The target is a cytoplasmic protein from Salmonella enterica.

Target sequence: MIIPIYTYKSETKMRYVCLKKMRDYTMIIGNEDHMTTAARILSQETIRQLQNDKALMTQGRKILARWAINQPNDLKVLEKQGYLMLYSTLINQQETEMDALTENPGQSMSEQEMLELRGVNTSLLISD

Starting minibinder: DDRLVRLLRRLIRLLFGGRRGSLRDLIRRIEEELRRVVDAREREKFEEQLERIVEQFAERLRRRRRRRRRRRR

Computed backbone of the complex, before any changes:
């Protein structure tokens, strides 16, 4: 047991330096940026218009990233229907999810669990 | 038409995202701009988009009524 403890102290110092570098690198790249995730699917022009929109909130950015990850082809189809259709669908979903999430803030649940409990469909549905 | 697109964006914000101010005025302006669109195909495109936006709003209202019924005590 002595060898693990001694090695651990030395490895901990090395691991801390490596983790700090990785954390700094991650912060520079912006790994929490939902719009960067959405940009993998949506055109640069669409992203620019959404980033400049004052009605799009954090929840809307989360929704967009969720659709880009889980339903990239459906998101592309929605974008092809026109920016206004994408925007209307996104804002409607944002307000629906925010309404559901604020009605029971004291619950010890994840956002996804809360939305499912409230009957909110988090999937992108394309009517046409 | 940039003006019509801006009006429709404002309508979306009014219906879904915020306090309702002059909904009647906004709809009137949208109708005026639609009449100014000379190309019938372009006008039909905007009319279809408007109908879909209104249906999204109607469905939102229906969903809110269903949720309120489930929790009514």
């Amino acid at each position: 047991m002595i060898i693990p403890i001694y090695t651990y102290k030395s490895e901990t110092k090395m691991r801390y330096v490596c983790l700090k570098k990785m954390r700094d690198y991650t912060m520079i790249i912006g790994n929490e940026d939902h719009m960067t995730t959405a940009a993998r699917i949506l055109s640069q022009e669409t992203i620019r218009q959404l980033q400049n929109d004052k009605a799009l909130m954090t929840q809307g950015r989360k929704i967009l990233a969720r659709w880009a990850i889980n339903q990239p082809n459906d998101l592309k189809v929605l974008e092809k229907q026109g920016y206004l259709m994408l925007y209307s669908t996104l804002i409607n979903q944002q307000e629906t999810e925010m309404d559901a999430l604020t009605e029971n803030p004291g619950q010890s649940m994840s956002e996804q669990e809360m939305l499912e409990l409230r009957g909110v469909n988090t999937s992108l549905l394309i009517s046409d | 038409d940039d003006r019509l697109v801006r009006l429709l964006r404002r309508l979306i914000r009014l219906l879904f995202g915020g306090r309702r101010g002059s909904l009647r005025d906004l709809i009137r302006r949208i109708e005026e701009e639609l009449r100014r669109v000379v190309d019938a195909r372009e006008r039909e495109k905007f009319e279809e988009q408007l109908e879909r936006i209104v249906e999204q709003f109607a469905e939102r209202l229906r969903r809110r009524r269903r949720r309120r019924r489930r929790r009514r005590r």

Every structure and every effect on binding described here comes from computation, not experiment.

The first step applies R13F, R52K, R63Y and R67L to the starting design, which serves as the template until a variant improves on it. The substitutions are predicted to destabilize the complex. Neither sequence can be placed reliably on the target, so contacts cannot explain the cost of replacing these helical arginines.

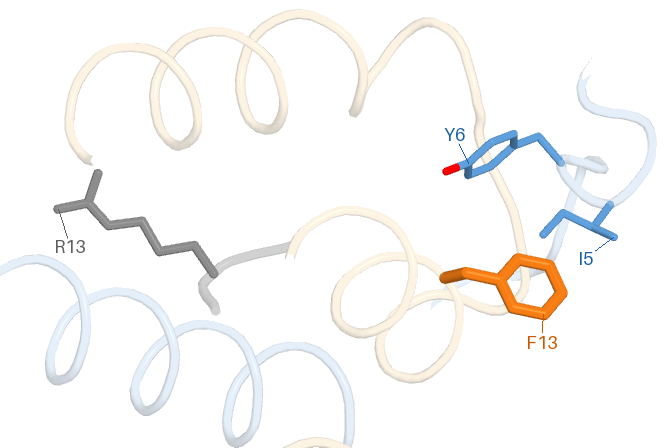
R13F near target Ile5 and Tyr6, with the template laid onto the variant's pose, the old side chain gray, the new one orange and target residues blue. Each close-up shows one of several predicted models, with close polar atoms joined by dashes; the description keeps to bonds found in a majority of the models.

The R9I variant, altered in helix 1, is expected to associate more readily than the template, and replaces it. The binder now has a defined pose, although Ile9 makes no consistent contact with the target. Exchanging a charge for a hydrocarbon side chain may make this face of the helix easier to bury.

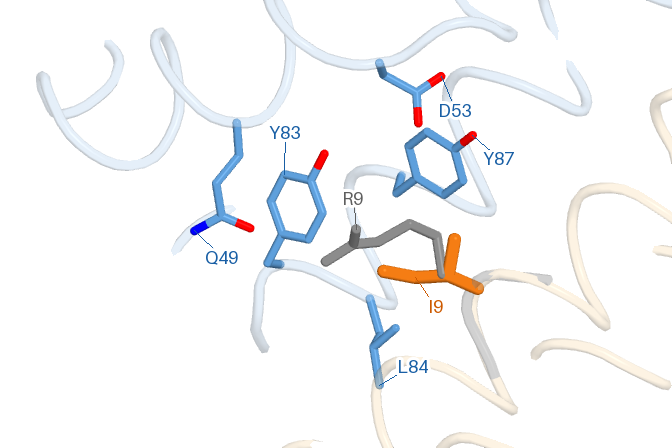
R9I with target Gln49, Asp53, Tyr83, Leu84 and Tyr87.

Next come I9Y, F16D and Q49Y, which our model estimates greatly diminish binding. In the template, binder Gln49 hydrogen-bonds to the backbone of target Gln81 and rests against Met85, while binder Ile9 and Phe16 lack steady partners. The variant has no reliable pose, and any of the three substitutions could be responsible.

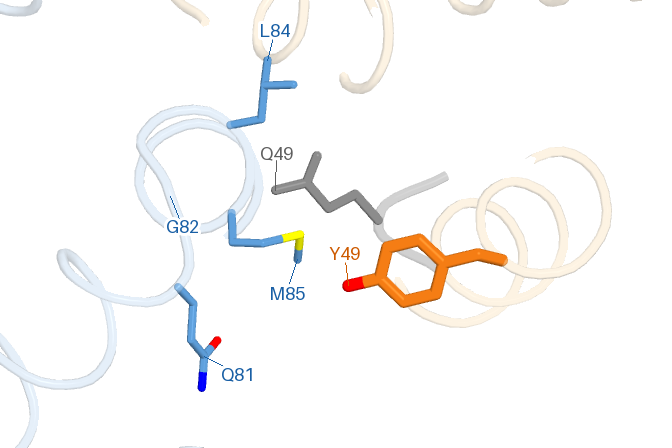
Q49Y laid onto the template's pose, with target Gln81, Gly82, Leu84 and Met85.

Combining F16L, F46I and R60E is predicted to destabilize the complex severely, again leaving the pose undefined. On the template's helix 3, Phe46 lies against target Leu84, and Arg60 touches target Glu95 and pairs with Asp99. A glutamate facing those carboxylates would plausibly be repelled, though this step does not isolate it.

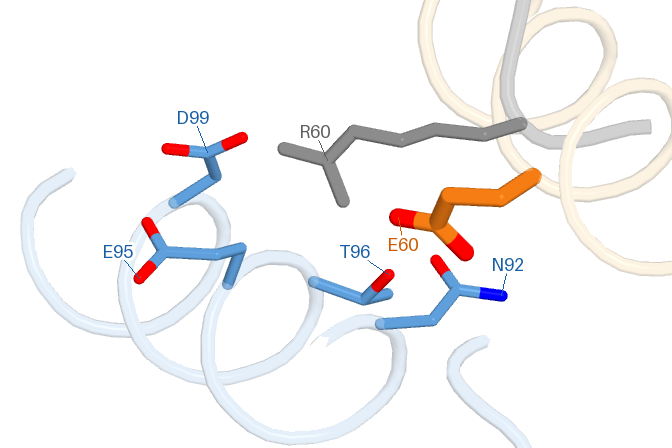
R60E laid onto the template's pose, with target Asn92, Glu95, Thr96 and Asp99.

With L8M in helix 1, the binder is expected to associate more readily, and the substitution is kept. Neither leucine nor methionine engages the target consistently here, but binder Arg20 now reaches target Met57, and binder Leu23 meets target Glu95. The benefit therefore appears indirect.

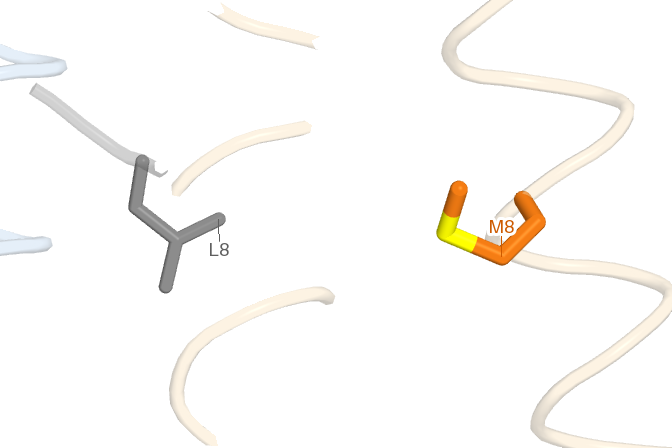
L8M, with the template laid onto the variant's pose.

For R64W in helix 3, the model estimates a boost in binding, and the template is updated. Arg64 forms a salt bridge with target Asp99, whereas tryptophan finds no lasting partner. Binder Arg67 also loses its contact with target Arg118. These losses do not account for the gain.

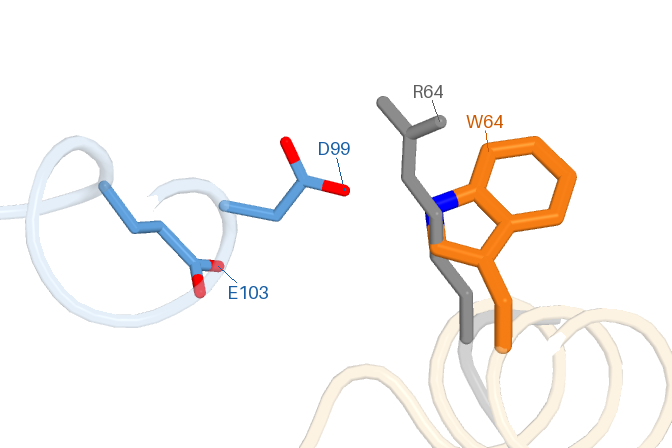
R64W with target Asp99 and Glu103.

One turn farther along, R68H is computed to destabilize the complex markedly and is dropped. Unlike the unengaged arginine, histidine hydrogen-bonds to target Glu103. However, binder Arg20 loses its hydrogen bond to the backbone of target Glu95, as does binder Gln56 to target Ser88. The distant losses may outweigh the local gain.

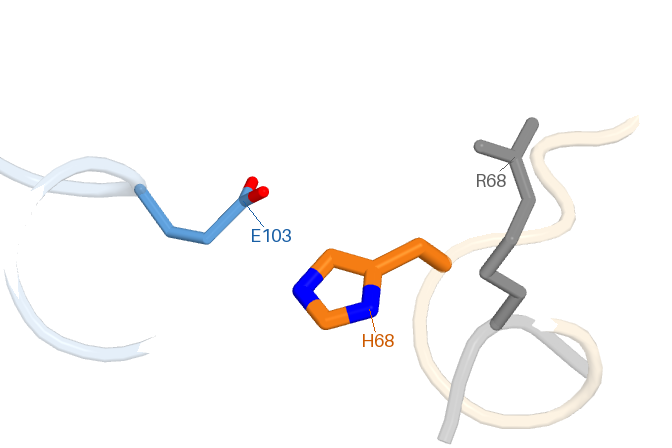
R68H with target Glu103.

A variant carrying R20L, S22V, F57T and R73I is predicted to associate far less readily, and has no dependable pose. In the template, loop residue Arg20 forms salt bridges with target Glu95 and Asp99, and binder Ser22 hydrogen-bonds to Glu95. Binder Phe57 leans on target Asn92, while Arg73 is free. Leucine and valine side chains cannot supply the loop's polar bonds, which may be part of the cost.

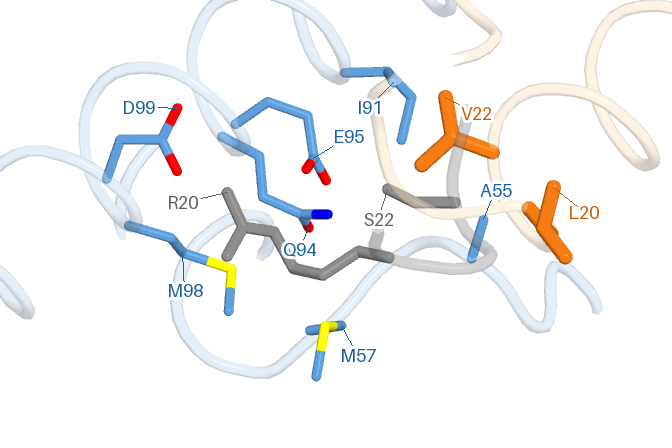
S22V and R20L with target residues including Ala55, Met57, Glu95, Met98 and Asp99.

The following step introduces R19N, L23T, D25I and F57H, which boost modelled binding and enter the template. Binder Leu23, Asp25 and Phe57 lie against target Glu95, Ala55 and Asn92, respectively, but none of the four new residues holds a steady contact. Instead the pose shifts: binder Arg20 releases Glu95, Met8 settles on target Leu84, and Ile9 and Ile12 meet target Tyr87. This hydrophobic engagement of helix 1 probably contributes, though no single substitution can be credited.

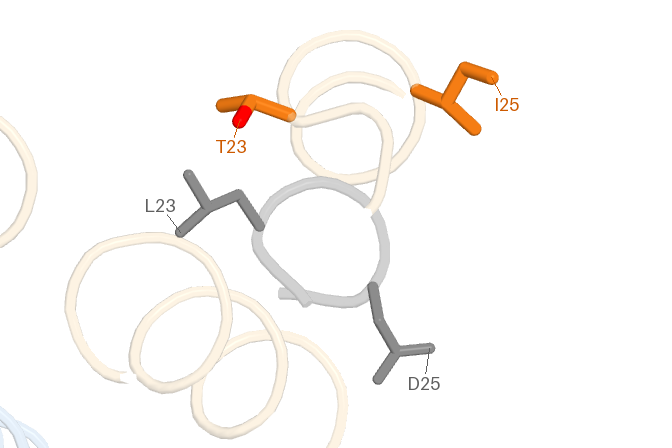
D25I and L23T, with the template laid onto the variant's pose.

Together, Q49L, R52T, Q56H and R71K are predicted to destabilize the complex greatly and are discarded. In the template, Gln49 and Arg52 hydrogen-bond to target Gln81, and Gln56 to target Ser88 and Thr89. Their replacements offer only packing in a shifted pose: Leu49 on target Leu84, and His56 and, marginally, Thr52 on target Asn92. Removing binder Arg71 from beside the positive target Arg118 apparently cannot compensate.

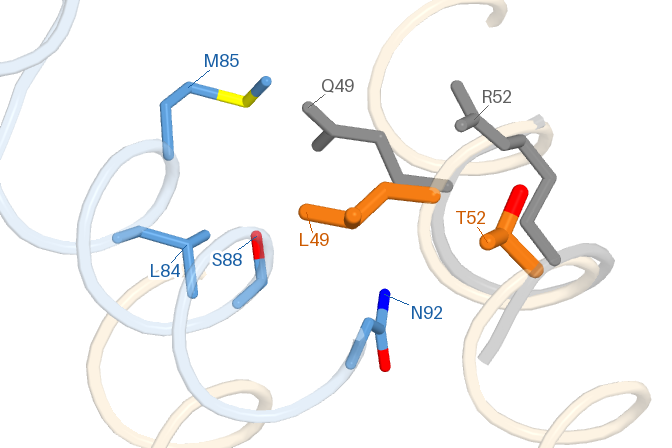
Q49L and R52T with target Leu84, Met85, Ser88 and Asn92, the template laid onto the variant's pose.

The V5Q variant is expected to associate about as readily as the template, which stays in place. Val5 in helix 1 only grazes target Leu84, whereas glutamine packs against it and hydrogen-bonds to target Gln49. The cost of desolvating an amide may offset these additions.

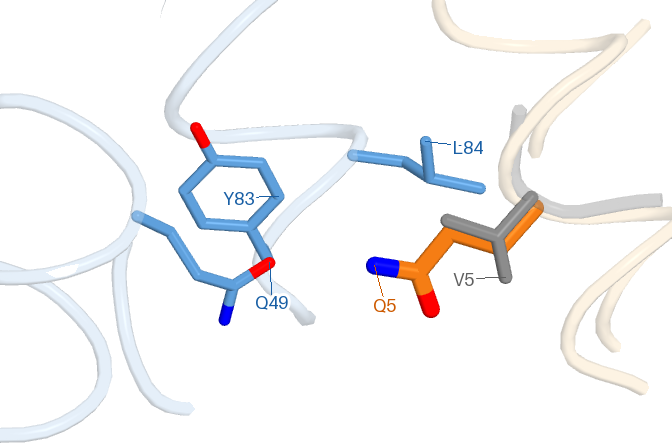
V5Q with target Gln49, Tyr83 and Leu84.

Given V5R, Q49D and R60H, our model estimates stronger binding, and all three carry forward. Binder Arg5 hydrogen-bonds to target Gln49 and lies against Tyr83. Binder Asp49 keeps only its contact with target Met85, while binder Lys45 takes over the bond to the Gln81 backbone. His60 preserves hydrogen bonds to target Asn92 and Thr96, and the salt bridge with Asp99 passes to binder Arg67. Nearby residues thus seem to cover for the shorter side chains.

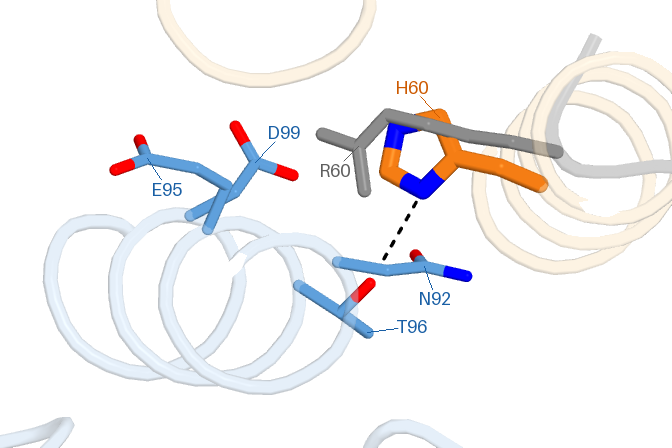
R60H with target Asn92, Glu95, Thr96 and Asp99.

The computed outcome of R5K, G17R, F46E and R67D is a much less stable complex, with no trustworthy pose. In the template's geometry, Glu46 would put a charge against target Leu84, and Asp67 would face Asp99 with a like charge. The step also replaces the engaged Arg5 and adds bulk where Gly17 skims target Glu95, so the causes cannot be separated.

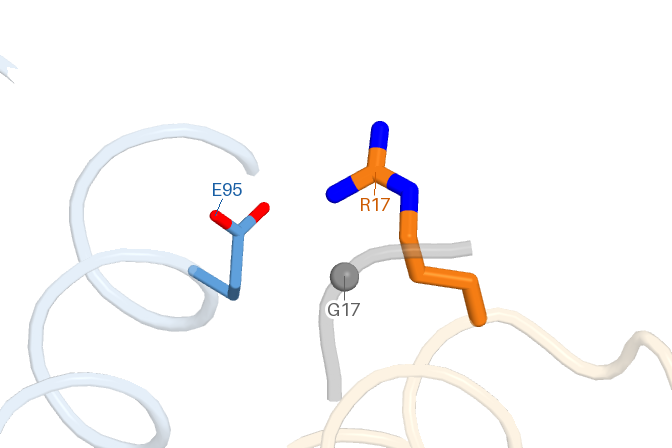
G17R laid onto the template's pose, with target Glu95.

With G17Q alone, the binder is predicted to associate about as readily as the template, and glycine is retained. Glutamine finds no steady partner. Binder Phe16 and His60 gain packing on target Glu95, but Ile53 leaves target Ser88 and His60 loses its bond to Asn92, perhaps an even exchange.

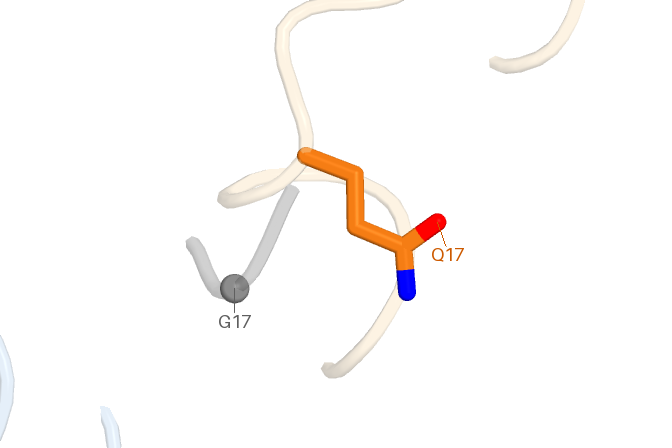
G17Q, with the template laid onto the variant's pose.

In helix 3, A58R, R63N and R68H boost binding by the model's estimate and are adopted. Positions 58 and 63 have no stable target contact before or after. His68 hydrogen-bonds to target Asp99, although binder Arg67 comes close to the like-charged target Arg118. On an earlier template, R68H alone reaches Glu103 and fares badly, so its effect may depend on the pose or on the accompanying substitutions.

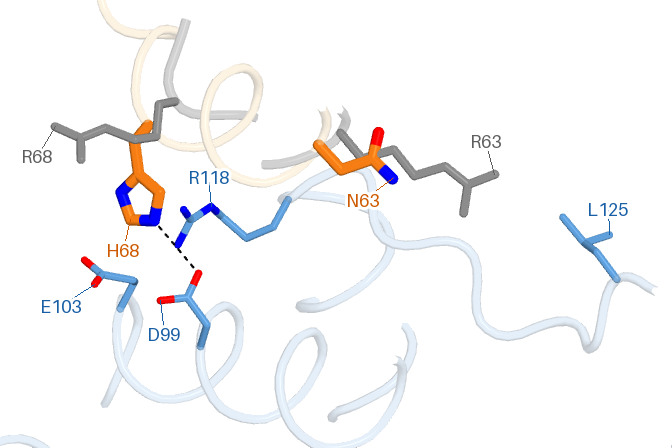
R68H and R63N with target Asp99, Glu103, Arg118 and Leu125.

Lengthening a side chain by one methylene, D49E is predicted to destabilize the complex, and aspartate stays. Glutamate adds target Leu84 to the existing contact with Met85, but binder Lys45 loses its bond to the Gln81 backbone and binder Ile53 its packing on Ser88. The longer acid may disturb its neighbors.

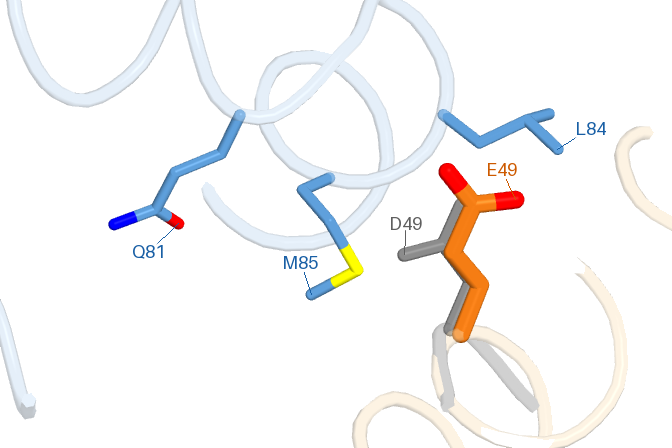
D49E with target Gln81, Leu84 and Met85.

The best design is the template that emerges from A58R, R63N and R68H. It has a confidently modelled interface and is predicted to bind far better than the starting design.

Final sequence: DDRLRRLMIRLIRLLFGGNRGSTRILIRRIEEELRRVVDAREREKFEEDLERIVEQHREHLRNWRRRHRRRRR

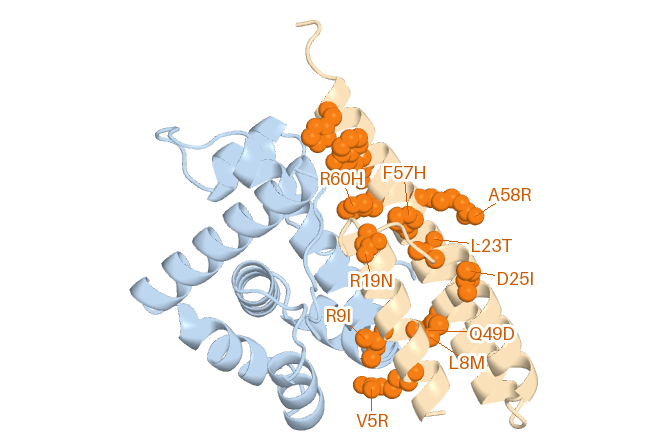
The final complex, with the target pale blue, the binder pale orange and side chains that differ from the start as orange spheres.

The predictions favor a binder that lays helices 1 and 3 along the target's helical surface from Gln81 to Asp99. Its center is hydrophobic: binder Met8, Ile9 and Phe46 cover target Leu84, Ile9 and Ile12 meet Tyr87, Ile12 and Phe16 meet Ile91, and Ile53 rests on Ser88.

Around this patch, the favored side chains donate hydrogen bonds or offer positive charge to the target's acids. Binder Arg5 serves target Gln49, Arg13 serves Asp53 and Tyr87, and Lys45 and Arg52 serve Gln81. Farther along, binder Gln56 bonds to target Ser88 and Thr89, His60 to Asn92 and Thr96, and Arg67 and His68 to Asp99. At binder position 49, aspartate is preferred to glutamate.

The predictions disfavor acids facing target Glu95 and Asp99, charge against Leu84, and removal of the hydrogen bonds in the middle of helix 3, although each warning rests on combined substitutions. They also caution against judging a substitution by its own new contact, since a local gain can come with losses elsewhere in the interface.